Shaping a minibinder against a DUF402 protein

A histidine sits partway along a helix of this target, a DUF402 domain-containing protein from Bacillaceae. Lysines and glutamates surround it, and a neighboring helix offers a methionine and a phenylalanine. A 72-residue minibinder lays its second helix across this surface. Every structure and outcome here comes from computer prediction, with no assay behind it.

Target sequence: MEHKRADRPDWKRVTDRNFEVVHKEDGCFKGKVTVIHLKKVSEPLIVQYKNHEVCIADTGYTWLQHFPEEKKYTITTVLDQHGEVVQFYIDMCKEHGVDEEGIPWFLDLDLDIVILPDKEIFILDDNELMEAFNKGDISKEELKLAHKTAEEIISQFKNGEFEDLQICEKHSAEWNREKKFI

Starting binder: QTEVERLEERMMEELEEEFYYRYQEMLEEVESQEGLSEEEKEDMFEDRLWDLKIDFMQKMHKMKQFIRQLQQ

The histidine is H147. Residues numbered above 100 are the target's, and lower numbers are the binder's unless stated otherwise. Each variant is built on and compared with the running best, initially the starting binder.

1. W50Q + K53R + H61L + Q65P. W50 rests against K144, H147 and K148, K53 forms a salt bridge with E151, H61 lies on N127, M130 and E131, and Q65 grazes E131. The variant ranks far lower, and the calculation cannot place it reliably. Losing the tryptophan's broad surface may hurt, as may putting proline in a helix, where it interrupts backbone hydrogen bonding.

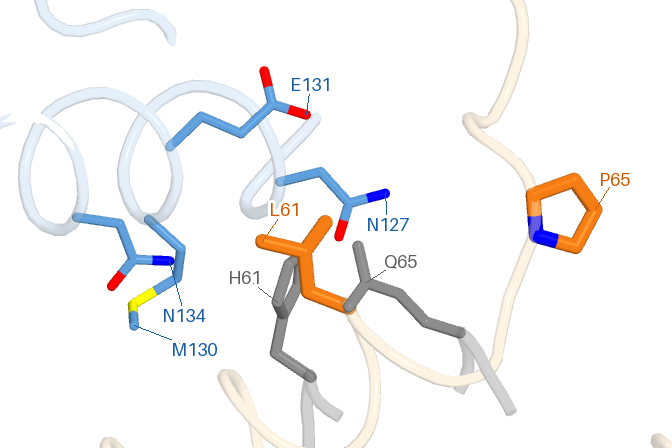
H61L and Q65P near target N127, M130, E131 and N134, with old side chains gray, new ones orange and target residues blue. Dashes in these pictures mark polar contacts in a single prediction; a bond that most other predictions lack is treated as absent in the text.

2. D51E + M57D + R68M. D51 pairs with K140, M57 leans on H147, and R68 just reaches N127. This combination is strongly disfavored by the calculation and leaves the binder's position uncertain. M57D is a plausible culprit, since it trades a nonpolar contact for a negative charge near the target's acidic D126.

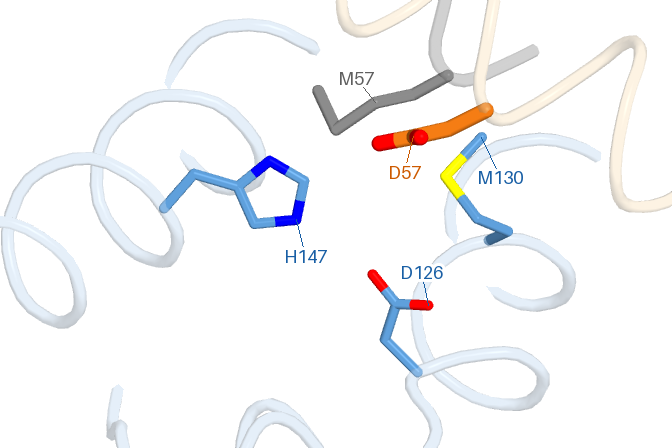
M57D with target D126, M130 and H147.

3. E46I + W50A + I54Q. E46 makes a salt bridge with K148, W50 covers the area around H147, and I54 nestles against F133, K140 and L143. The replacements are predicted to weaken binding greatly. No dependable pose emerges, but alanine and glutamine would strip much of the nonpolar surface from two successive turns of the helix.

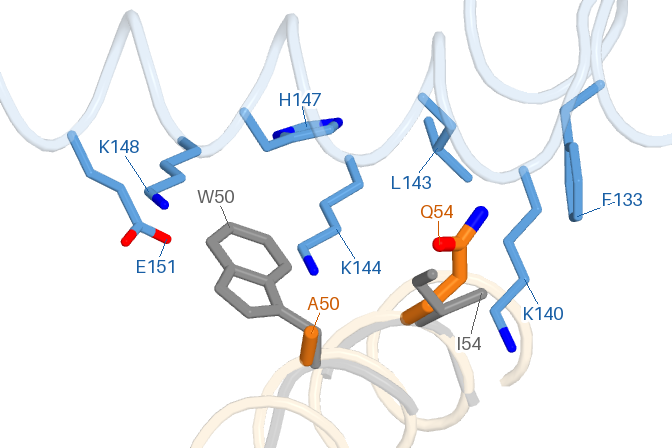
W50A and I54Q, laid onto the earlier pose, with target F133, L143, H147 and their neighbors.

4. I54V + Q58M + H61G. I54 contacts F133, K140 and L143, Q58 lies on M130 and F133 while hydrogen bonding to N134, and H61 touches N127, M130 and E131. By the score the result is far inferior, and its placement is unresolved. Valine shortens the reach, methionine gives up the amide's hydrogen bonding, and glycine removes a side chain while loosening the helix. Any of these could contribute.

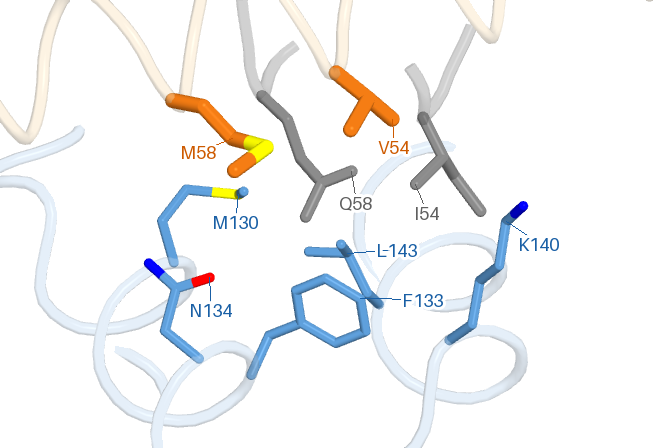
I54V and Q58M with target M130, F133, N134, K140 and L143.

5. E46M + D47N + D51E + R68K. E46 and D51 pair with K148 and K140 respectively, while D47 brushes K144 and R68 brushes N127. The variant ranks lower, again without a trustworthy pose. Two negative charges disappear opposite a row of target lysines, which may reduce the attraction, and the longer E51 may pair differently.

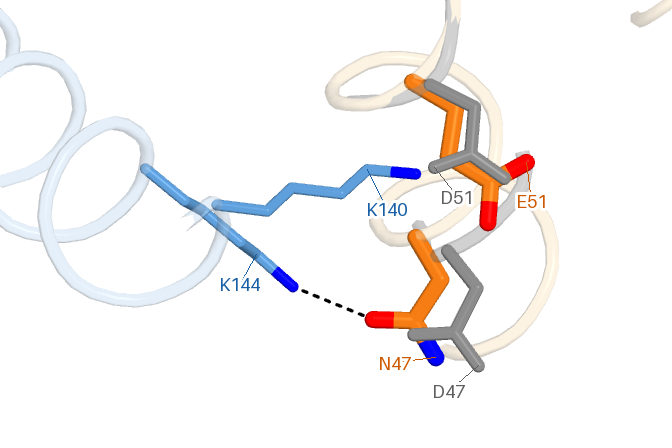
D51E and D47N beside target K140 and K144.

6. K53Y + M57H + Q58Y. The original residues supply the salt bridge to E151, a contact with H147 and the hydrogen bond to N134, respectively. The calculation heavily disfavors the trio and settles on no clear arrangement. Rigid rings may fit poorly where flexible chains lay, and tyrosine cannot replace the lysine's charge.

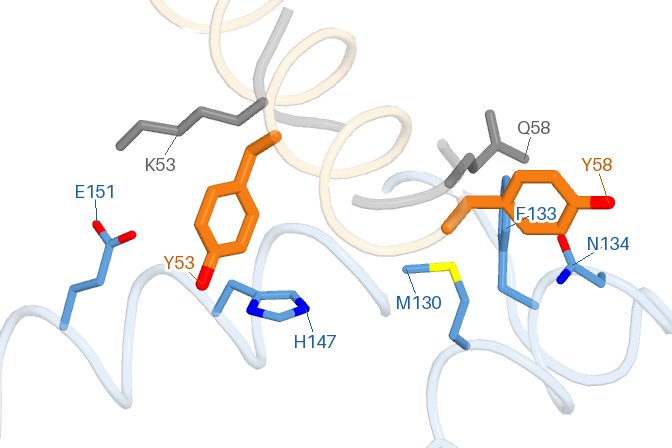
Q58Y and K53Y with target M130, F133, N134, H147 and E151.

7. E46R + I54V + Q58N. E46 pairs with K148, and I54 and Q58 both touch F133, with Q58 also bonding to N134. Predicted binding weakens sharply, and the pose is too uncertain to read. Arginine would face a like charge at K148, while the other replacements each remove a carbon and may fall short of their partners.

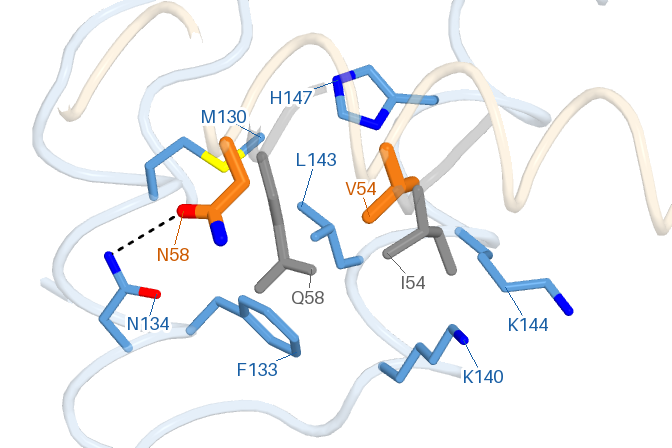
I54V and Q58N with target M130, F133, N134, L143 and nearby residues.

8. E39K + D47E + L49Y + M57L. E39 and L49 have no lasting contact with the target, D47 skims K144, and M57 rests on H147. This variant ranks higher and becomes the running best. Y49 now lies against E151 and hydrogen bonds to it, and L57 touches both M130 and H147, while K39 and E47 hold no steady contact. Elsewhere, E46 gains a salt bridge to K144, H61 bonds to N127, and I54 leaves F133. Tyrosine's reach and leucine's nonpolar fit probably help, though neither is tested alone.

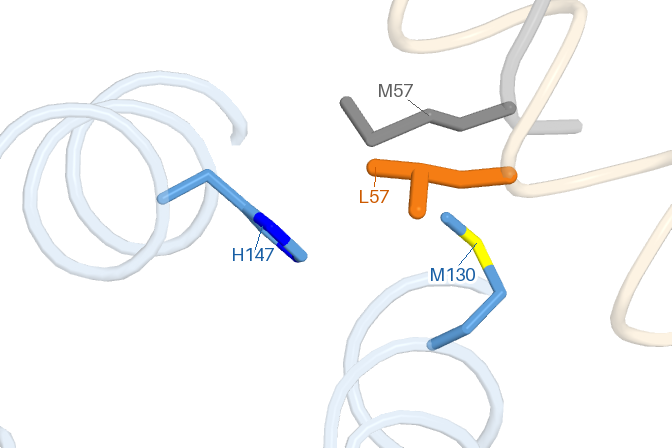
M57L with target M130 and H147.

9. E46Q + Y49Q + W50N. E46 bridges to K144 and K148, Y49 engages E151, and W50 spans K144, H147 and K148. The new design ranks far below the running best, with no reliable placement. Polar amides replace a charge and two rings, probably leaving too little nonpolar surface against the target's helix.

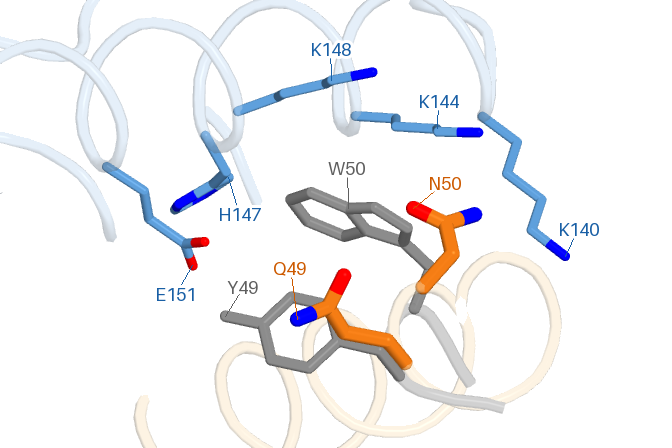
W50N and Y49Q, laid onto the earlier pose, with target K140, K144, H147, K148 and E151.

10. E46Y + Y49S + Q58R + M60F. E46 pairs with K144 and K148, Y49 bonds to E151, Q58 touches M130 and bonds to N134, and M60 barely meets D126. These changes are predicted to weaken binding severely, and the pose is indeterminate. Serine is likely too short for E151, and arginine may not reproduce glutamine's fit. Every replacement of Q58 so far has fared badly, though always alongside others.

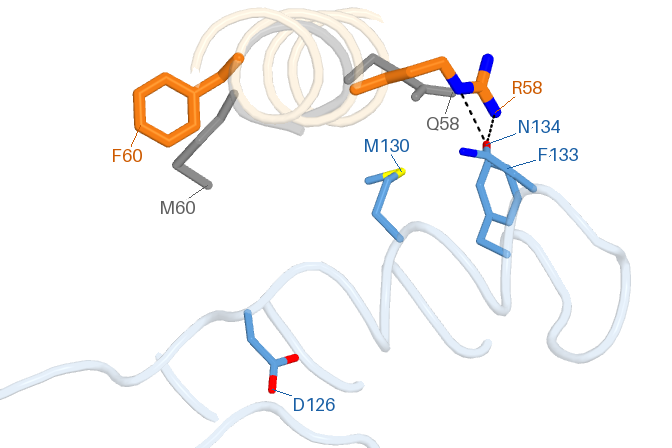
Q58R and M60F with target D126, M130, F133 and N134.

11. E46I + W50V + H61Y. E46 holds its salt bridges to K144 and K148, W50 covers those lysines and H147, and H61 bonds to N127 while lying on M130 and E131. The variant is superior by the score and takes over as the running best. The binder shifts, setting I46 on E152, V50 on H147, K148 and E151, and Y61 on M130, E131 and N134. E42 gains hydrogen bonds to S155 and N159, and K53 meets H147. Y49 loses its hydrogen bond, and D51 and I54 let go of K140. Compact, branched hydrocarbons may let the helix settle against the carbon stems of charged target residues, which alanine or an amide at 50 might do less well. E46I also appeared in variant 3, so its value seems to depend on context.

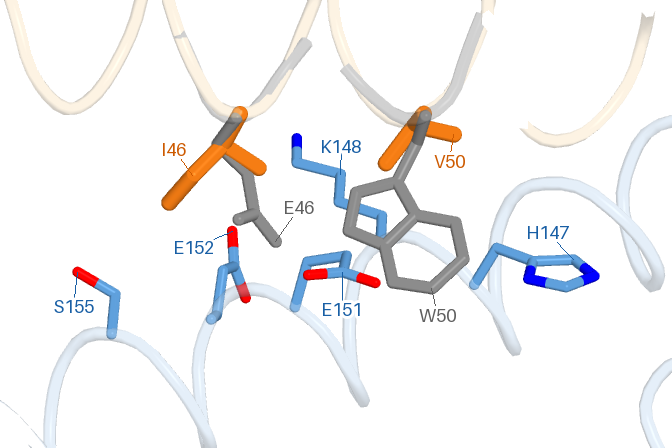
W50V and E46I, with the old binder laid onto the new pose, near target H147, K148, E151, E152 and S155.

12. E42R + Y49F + Y61E. E42 bonds to S155 and N159, Y49 rests on E151, and Y61 covers M130, E131 and N134. The calculation strongly disfavors this set and yields no convincing pose. Glutamate at 61 would remove a ring and bring like charge toward E131, while arginine at 42 cannot accept hydrogen bonds as a carboxylate does.

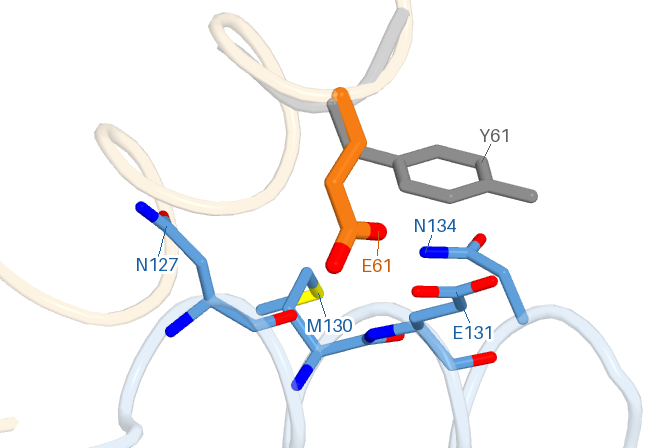
Y61E, laid onto the earlier pose, with target N127, M130, E131 and N134.

13. M26I + D43A + M60E. M26, on the first helix, and D43 make no sustained target contact, and M60 only grazes N127. The replacements are predicted to strengthen binding, and all carry forward into a new running best. Their own contacts stay as they were. E47 gains a salt bridge to K144, while K53 comes off H147 and L57 off M130. Alanine may steady the helix, but the contacts do not clearly explain the gain.

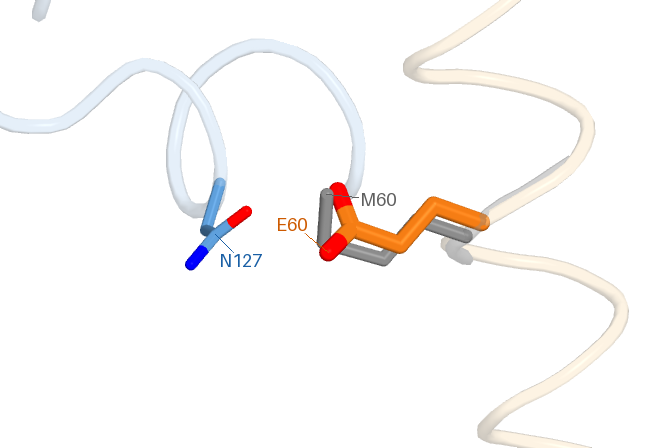
M60E beside target N127.

14. E42N + E47G + K53T + Y61K. E42 bonds to S155 and N159, close to the like-charged E161. E47 pairs with K144, K53 pairs with E151, and Y61 lies across M130, E131 and N134. The variant ranks much lower. It adopts a different pose, with N42 bonding to E120 and the I121 backbone and touching F122. G47 skims K158, T53 rests on H147 and E151, and K61 has no stable partner. The new contacts apparently cannot make up for the lost salt bridges and aromatic packing.

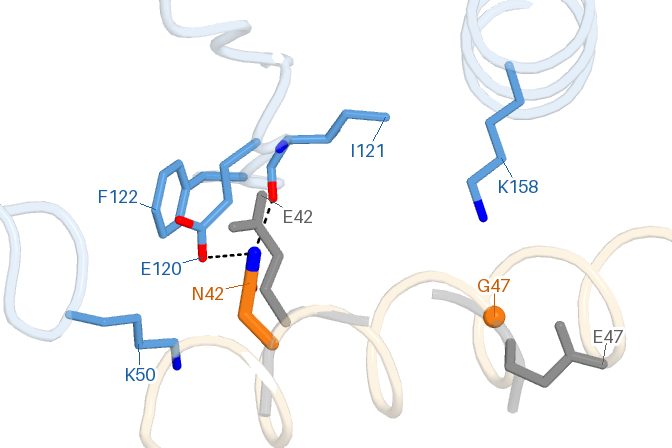
E42N and E47G, with the old binder laid onto the new pose, near the target's K50, E120, I121, F122 and K158.

15. E3P + K64R + Q71R. None of the original residues keeps a steady hold on the target. The ranking is essentially unchanged, so the running best stays. The new side chains are no more engaged, and proline is probably tolerated this close to the start of the chain.

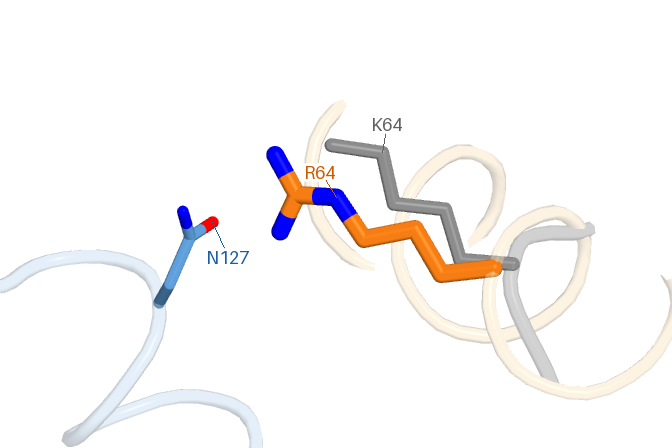
K64R with target N127.

The overall best is variant 13, which combines the replacements from variants 8, 11 and 13. It ranks far above the starting binder, and its interface is predicted with confidence.

Final binder: QTEVERLEERMMEELEEEFYYRYQEILEEVESQEGLSEKEKEAMFIERYVDLKIDFLQKEYKMKQFIRQLQQ

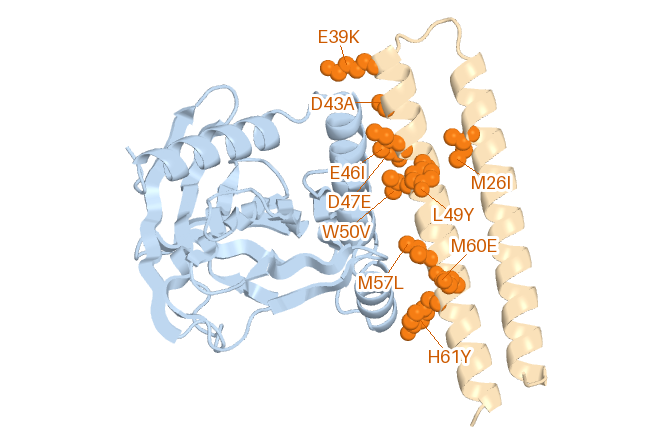
The whole final complex, with the target pale blue, the binder pale orange and side chains that differ from the start as orange spheres.

The predictions favor a helix with a nonpolar stripe and well-matched polar edges, although grouped replacements leave each position's share uncertain. The stripe uses branched side chains: I46 on E151 and E152, V50 on H147, K148 and E151, I54 on L143, K144 and H147, and L57, which now rests on D126. Tyrosines suit position 49, against E151, and position 61, across M130, E131 and N134. Among the polar residues, the calculation favors glutamine at 58 for M130 and N134, lysine at 53 for E151, acids at 47 and 51 for K144, and glutamate at 42 for S155 and N159, despite nearby E161.

The same predictions argue against amides or alanine at 50, a shorter or polar residue at 54, a charge at 57 or 61, any of the tested replacements of Q58, and glycine or proline within the contacting helix.